Mutating a nanobody against a ThiS family protein

The target is a ThiS family protein from Planctomycetaceae: MPRVFIPPHVRRLVDGQKQIEVEGSTVEKLVSNLDAQYPGVREVLCLDGALKPGLAVAVDGSMSNRGLHQSVKQESEVHFLPAVGGG

The starting nanobody, numbered sequentially along its chain, is: QVQLVESGGGLVQAGGSLRLSCAASGRTDSINLYGWFRQAPGKEREFVAAIWRYSPNTYYADSVKGRFTISRDNAKNTVYLQMNSLKPEDTAVYYCAAFEVTEDIFSYADAEVYWGQGTQVTVSS

Co-folded model of the target and the binder:
């Protein structure tokens, strides 16, 4: 399963966990499955079907402008990071 | 208060290397993420690389992955960017950033961000 690293400001919603294994083939699916287990996660990470302003996601150490649409492999590591500027 | 001072920029030929440094001072205990960003003339500031202060995890923009390496020395409160195989497209002002991301905020948009003044990197063909 992909491994999602929980940013500090979200950890209170997931019982203080720093990382969670979650099924999904895209970042969007991972967020939906996280929210199903821990209500409120989607609201903190997303707005209007996209990542919140100021939030970016990296998959396997690579950050791109695809956001929620980024593909995720079975053993991928997914991190949420601050975004600044044009992002 | 956190101050960031970048150094190591300059002029280099394509294919060359540079190492940027960013020294952090002040109230650094609450900093948990460092980043490098860059801004070319006429473009918006873009992400280059990031590293957690207390974790080995690193992140790169696709355009620099495999050529740039971010690292840190927590004893010196310093973050580095090793830039190899430089291209003219890497020409920009490079900024160091430090982030306070705590459980008390509701989004990264609420996080305190500290910026350096920037260091110019120019890559000639």
């Amino acid at each position: 399963m992909p491994r999602v690293f929980i940013p500090p400001h979200v950890r209170r919603l997931v019982d203080g966990q720093k990382q969670i294994e979650v099924e999904g083939s895209t970042v969007e699916k991972l967020v939906s499955n996280l929210d199903a287990q821990y209500p409120g996660v989607r609201e903190v990470l997303c707005l209007d079907g996209a990542l919140k302003p100021g939030l970016a996601v990296a998959v396997d150490g690579s950050m791109s402008n695809r956001g929620l649409h980024q593909s995720v492999k079975q053993e991928s590591e997914v991190h949420f990071l601050p975004a600044v500027g044009g992002g | 208060q956190v101050q960031l001072v970048e150094s190591g920029g300059g002029l280099v030929q394509a294919g060359g290397s540079l190492r940027l440094s960013c020294a952090a001072s002040g109230r650094t205990d609450s900093i948990n993420l460092y980043g490098w960003f860059r801004q070319a003339p006429g473009k918006e500031r873009e992400f280059v690389a990031a590293i957690w202060r207390y974790s080995p995890n690193t992140y790169y923009a696709d355009s620099v992955k495999g050529r740039f390496t971010i690292s840190r020395d927590n004893a010196k409160n310093t973050v580095y960017l090793q830039m190899n195989s430089l291209k003219p497209e890497d020409t920009a002002v490079y900024y160091c950033a430090a982030f306070e991301v705590t459980e008390d905020i509701f989004s990264y948009a609420d996080a305190e961000v500290y910026w350096g003044q920037g260091t110019q990197v120019t890559v000639s063909s």

Nothing here has been made or measured; all structures and outcomes are computed.

True or false: the nanobody with N57->Y and F106->V is predicted to outperform the starting design in binding the target. True, and it becomes the incumbent, the best design so far. In CDR2, N57 only grazes target E77 and H79, whereas tyrosine packs against target F5 and H79, plausibly because its ring suits these aromatic neighbours. CDR3 position 106 stays peripheral. This step cannot divide the credit between the mutations.

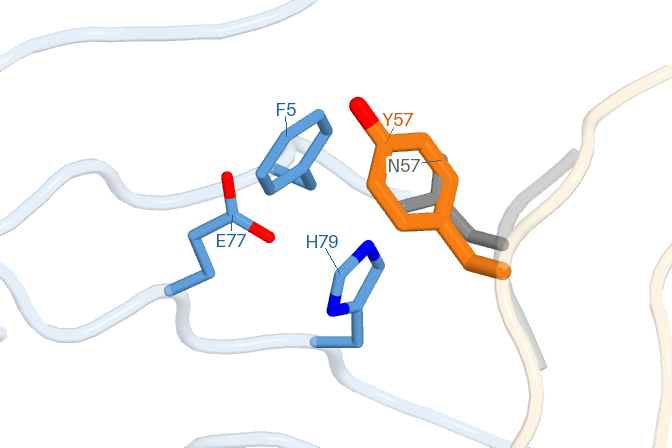
N57->Y beside target F5, E77 and H79, with the old side chain gray, the new one orange and target residues blue. The close-ups each come from a single predicted structure, whose polar contacts are dashed; the description keeps to bonds found in a majority of the models.

Does F99->V strengthen or weaken the modelled complex? It strengthens it and is carried forward. The smaller CDR3 residue still rests on target P82 and V84, and binder V113 now reaches V84 too. Yet binder V101 and I105 lose their packing on target P8 and H9, and binder Y108 its hydrogen bond to the target F80 backbone. The loop may settle better around valine, but the contacts leave the gain unexplained.

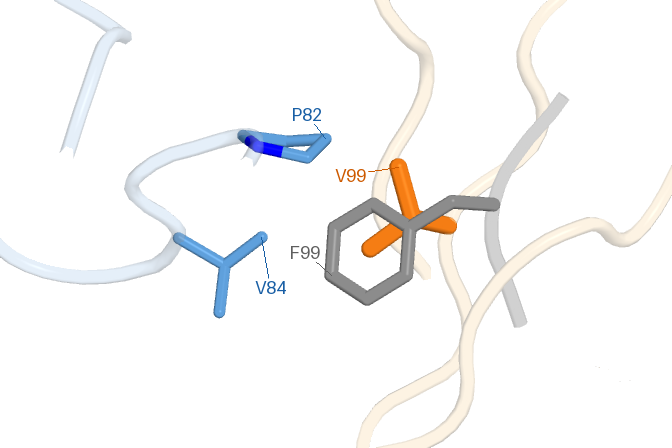
F99->V beside target P82 and V84.

Is the variant with Y57->E and V106->E expected to hold the target more tightly? Seemingly not; its grip loosens greatly. E57 keeps target H79 but loses F5, while E106 gives up a faint touch on target H9. Losing the ring and placing a negative charge near target E77 may both hurt.

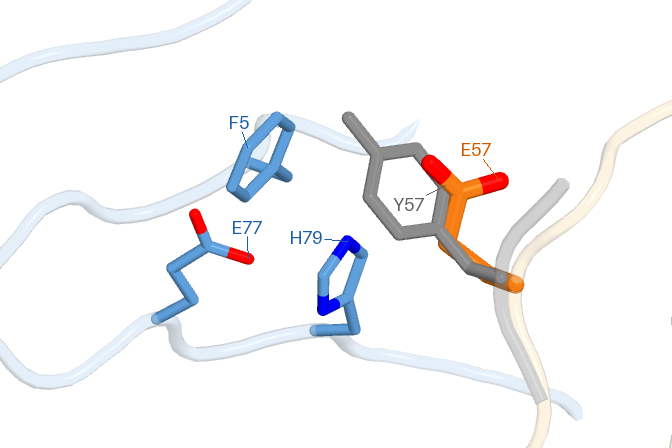
Y57->E beside target F5, E77 and H79.

Might Y34->M make this a weaker binder in the predictions? Not weaker, just about equivalent, so the incumbent stays. Neither side chain at this CDR1 position steadily touches the target. Binder V99 slips off target V84 at no evident cost.

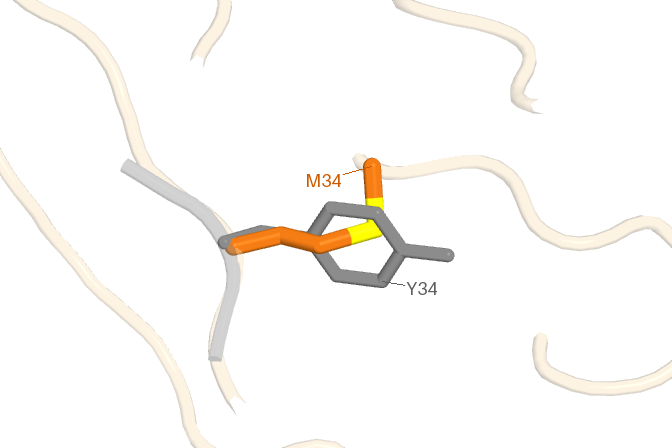
Y34->M, with no target residue near enough to draw.

True or false: Y57->N would beat the incumbent in predicted binding. False, it would fall far short. Restoring asparagine removes the packing on target F5 and leaves only a brush with H79; binder V99 also leaves target V84. This lone reversal shows that the tyrosine matters, probably by covering both target rings.

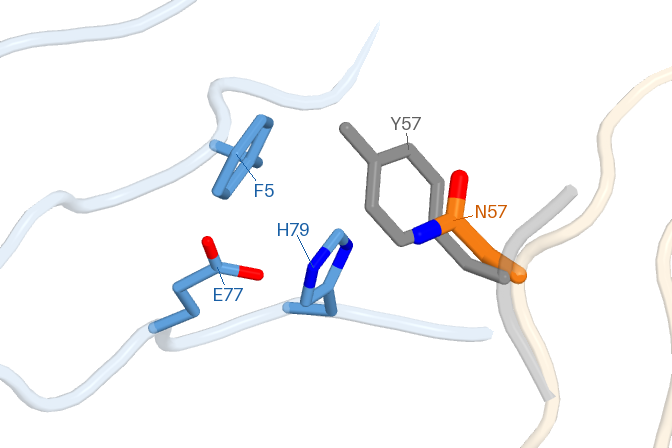
Y57->N beside target F5, E77 and H79.

Does Y59->F strengthen or weaken the computed complex? Neither, and it is not kept. This CDR2 ring still lies on target A58, H79 and L81 and adds G61, but loses its hydrogen bond to H79. The hydroxyl therefore appears dispensable.

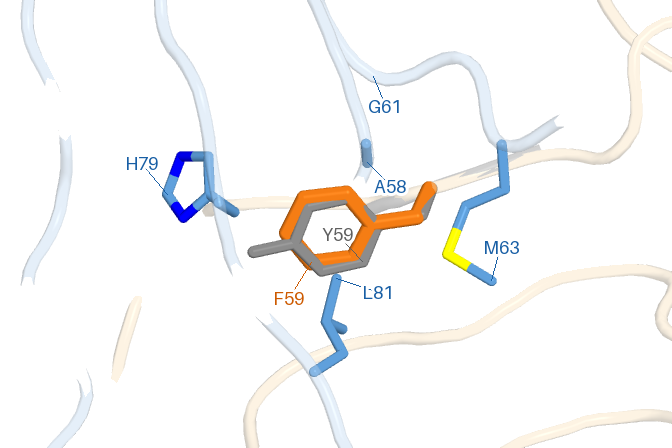
Y59->F among target A58, G61, H79 and L81.

Does A109->S tighten the predicted hold on the target? Seemingly not; the grip stays similar, and alanine remains. Both small CDR3 side chains merely skim target P53 and G54, so the added hydroxyl apparently has little to do.

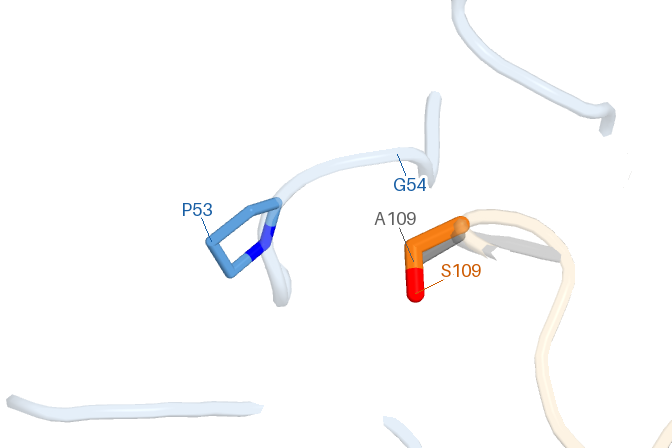
A109->S beside target P53 and G54.

Could you tell me whether Y59->W is predicted to weaken binding? Yes, severely. Tyrosine fits against target A58, H79 and L81, whereas the tryptophan variant cannot be placed on the target reliably. The double ring may be too bulky for this site.

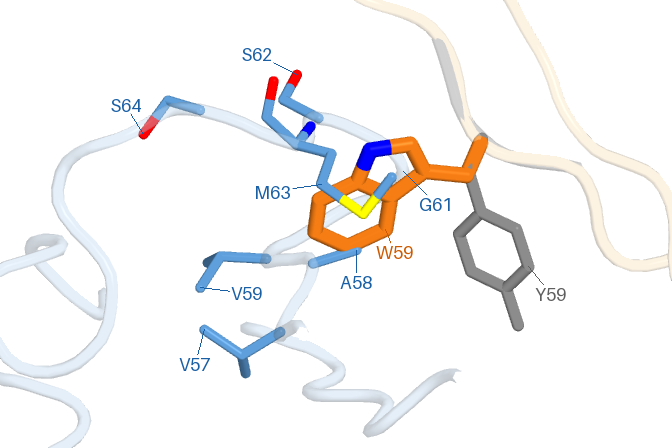
Y59->W, laid onto the earlier design's pose, near target A58, G61, S62 and M63.

True or false: Y59->L with S107->N is expected to outperform the incumbent. False, it would do far worse. No dependable binding arrangement emerges. Binder S107 only brushes target H9, so suspicion falls on position 59, where branched leucine may not replace a flat ring, though the pair leaves this unproven.

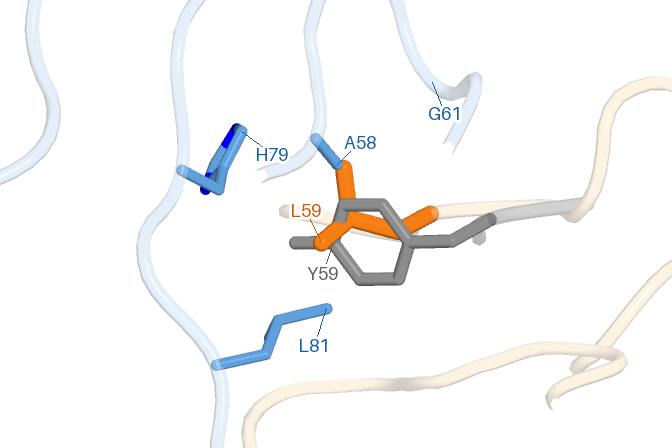
Y59->L near target A58, G61, H79 and L81.

Does V99->D strengthen or weaken the predicted complex? It weakens it greatly. Valine meets the nonpolar target P82 and V84, while the aspartate variant has no trustworthy placement. Burying a charge against that greasy patch is probably costly.

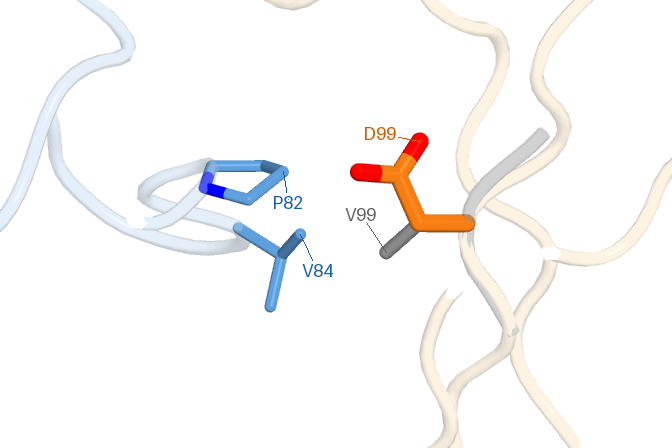
V99->D, laid onto the earlier design's pose, near target P82 and V84.

Do Y57->N and V106->T give a tighter modelled grip? Seemingly not; it is much looser. N57 again loses target F5, and binder Y59 gains target M63 but drops its hydrogen bond to H79. T106 skims target H9 as valine does. Losing Y57 alone already causes a large fall, so threonine need not be at fault.

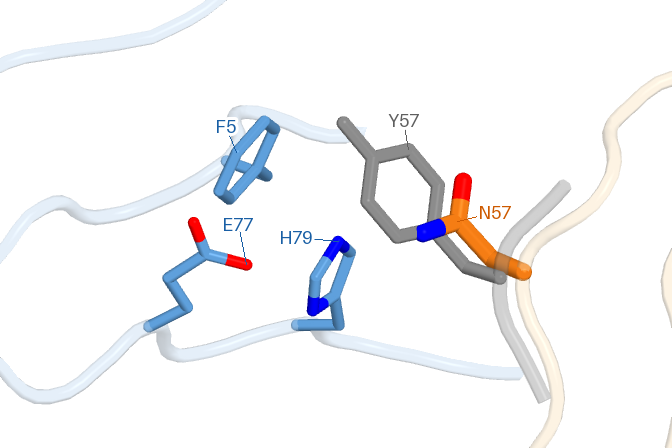
Y57->N beside target F5, E77 and H79.

I wonder, do Y57->D and V99->R make a weaker binder in the predictions? Yes, a far weaker one. D57 loses target F5 and hardly reaches H79. R99 keeps target P82 and V84 and adds packing and a backbone hydrogen bond at A83, while binder V113 loses V84. New contacts evidently do not rescue a design lacking the ring at 57, and arginine's own effect remains unclear.

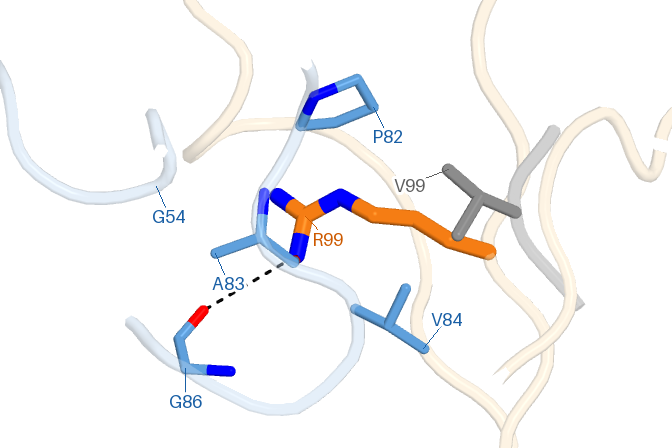
V99->R beside target P82, A83 and V84.

True or false: W52->Y with V106->S would improve on the incumbent's predicted binding. False, it would underperform badly. In CDR2, W52 leans on target L81, while V106 is marginal; the variant's position is too uncertain to read contacts from. A smaller, more polar ring may cover the leucine poorly, but neither mutation is tried alone.

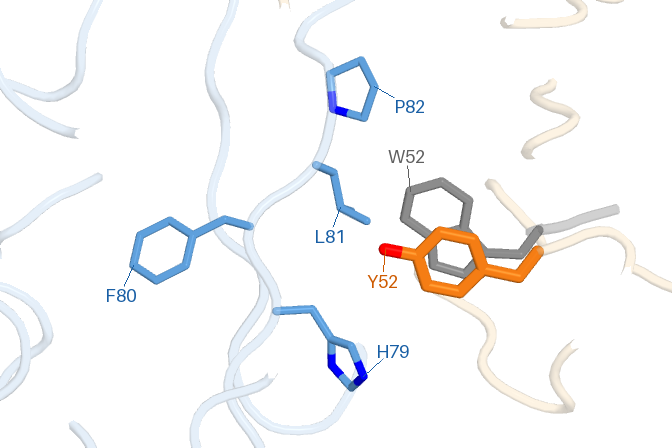
W52->Y near target H79, L81 and P82.

Do L33->R and V99->I strengthen or weaken the computed complex? They weaken it sharply, leaving no credible model of the pairing. Both original residues, L33 in CDR1 and V99 in CDR3, press on target P82. A charge beside that proline seems the likelier problem, although isoleucine's extra bulk could contribute.

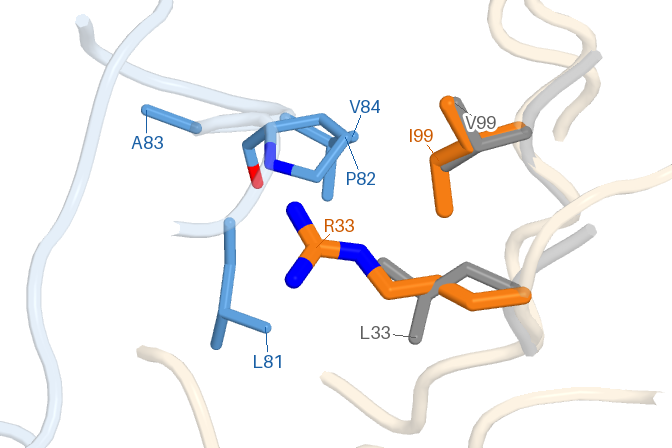
L33->R and V99->I, laid onto the earlier design's pose, near target L81, P82 and V84.

Is the variant with L33->M and Y59->I predicted to hold on more tightly? Seemingly not; its grip is far poorer, and where it sits is uncertain. The mutations replace residues that pack on target P82 and on A58, H79 and L81, respectively. Both newcomers are hydrophobic, which suggests that shape matters too, without showing which is responsible.

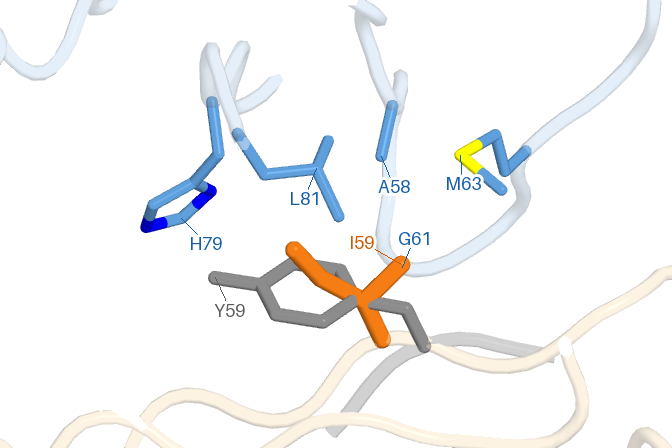
Y59->I near target A58, H79 and L81.

Might Y108->L with A109->H lower the expected affinity? Yes, it gives a weaker binder. In CDR3, L108 retains target H9, L55, L81 and P82 but no longer reaches P7, while H109 packs on target G54. Leucine may fill this broad site less fully than tyrosine, though histidine could share the blame.

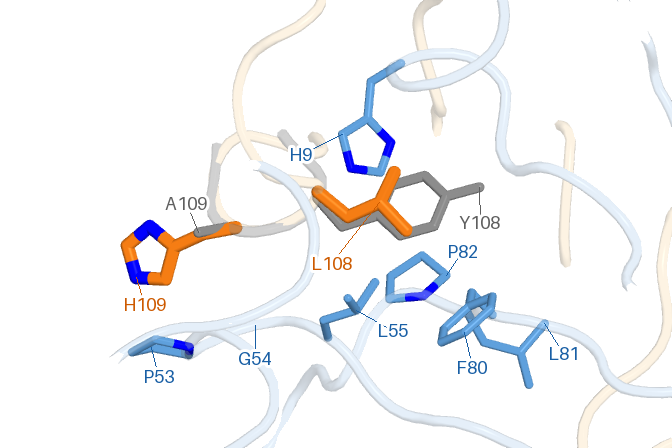
Y108->L and A109->H among target H9, G54, L55, L81 and P82.

True or false: T58->Y with Y59->H is predicted to bind better than the incumbent. False, it would be much worse. No reliable complex is obtained. Histidine may be too polar for the target A58 and L81 surface, or tyrosine too large where binder T58 only grazes target G61.

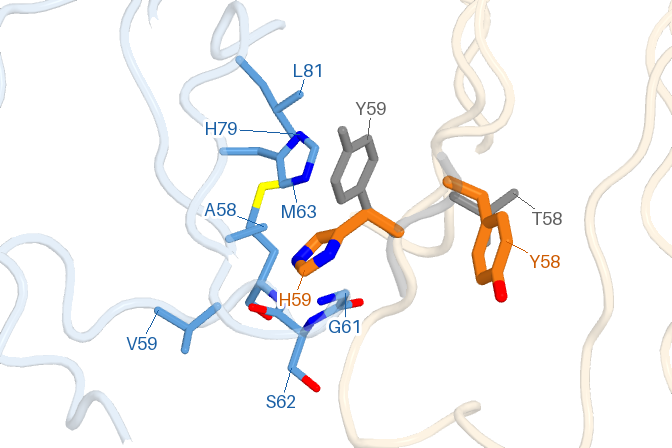
T58->Y and Y59->H, laid onto the earlier design's pose, near target A58, G61, H79 and L81.

Do S55->D and V106->T strengthen or weaken the modelled complex? Neither, so the incumbent stands. CDR2 position 55 has no lasting target contact before or after, and T106 brushes target H9 just as valine does. These outlying positions seem to tolerate the added polarity.

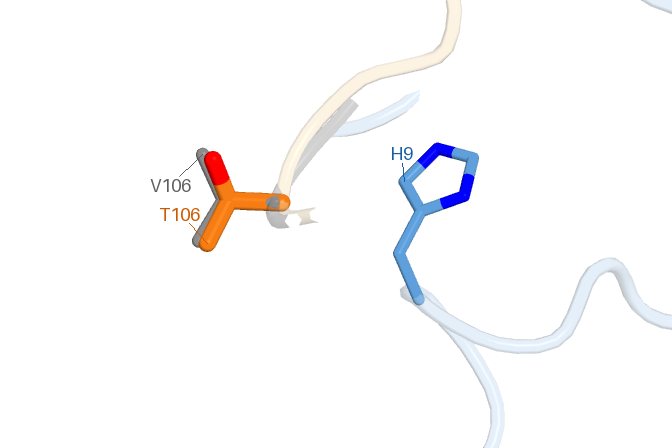
V106->T beside target H9.

Do R53->W and V101->I tighten the predicted hold? Seemingly yes, and both are kept. In CDR3, V101 only skims target P82, whereas the longer isoleucine packs against it; binder V99 lets go of target V84. CDR2 position 53 makes no steady contact either way. Better coverage of the proline is a plausible cause, but an indirect effect of tryptophan cannot be excluded.

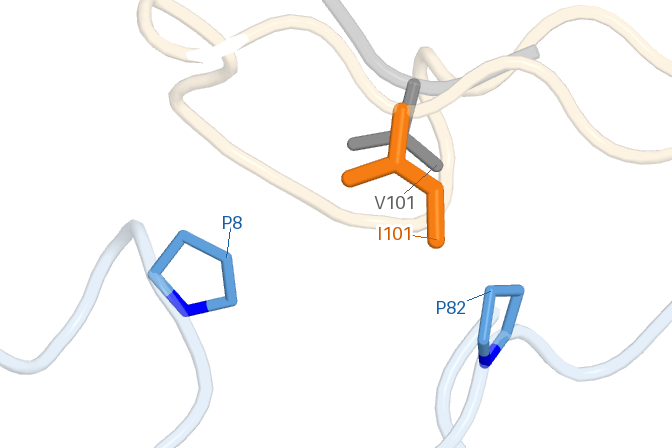
V101->I near target P8 and P82.

The best design overall carries R53->W, N57->Y, F99->V, V101->I and F106->V. It is predicted to bind far better than the start, with a confidently modelled interface: QVQLVESGGGLVQAGGSLRLSCAASGRTDSINLYGWFRQAPGKEREFVAAIWWYSPYTYYADSVKGRFTISRDNAKNTVYLQMNSLKPEDTAVYYCAAVEITEDIVSYADAEVYWGQGTQVTVSS

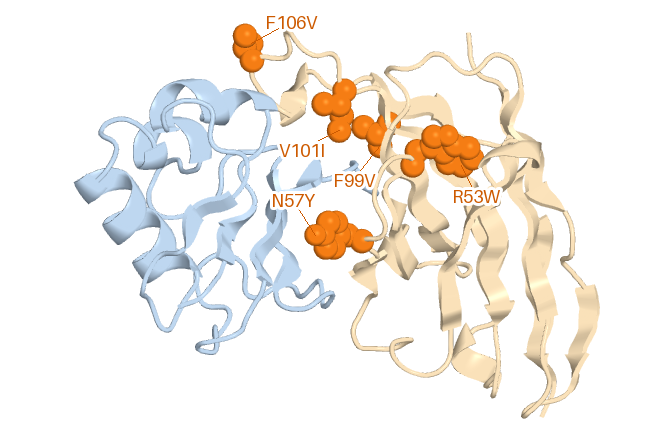
The final complex, with the target pale blue, the binder pale orange and side chains differing from the start as orange spheres.

What does this target want from a binder? The predictions favor well-fitted aromatic and nonpolar side chains along its strand from H79 to P82 and onward to V84. Binder position 57 does best with tyrosine across target F5 and H79. Position 59 takes tyrosine or phenylalanine against target A58, H79 and L81. Valine at 99 beats phenylalanine, and in the best design joins L33 and I101 around target P82. Binder W52 on target L81 and Y108 across target P7, P8, H9, L55, L81 and P82 look worth keeping, though the evidence comes from paired mutations.

The nanobody framework supplies further contacts that no step mutates. Its F37 and W115, with V113 nearby, cover target V84, and its F47 meets target M63. Binder Y60 forms backbone hydrogen bonds with target G61 and M63, and binder K65 bonds to target D60 and S62.

The predictions argue against asparagine or acids at binder position 57, tryptophan at 59 and aspartate at 99; leucine, isoleucine and histidine at 59 also fare badly, each alongside another mutation. Positions 34, 55, 106 and 109 accept some substitutions with little predicted effect.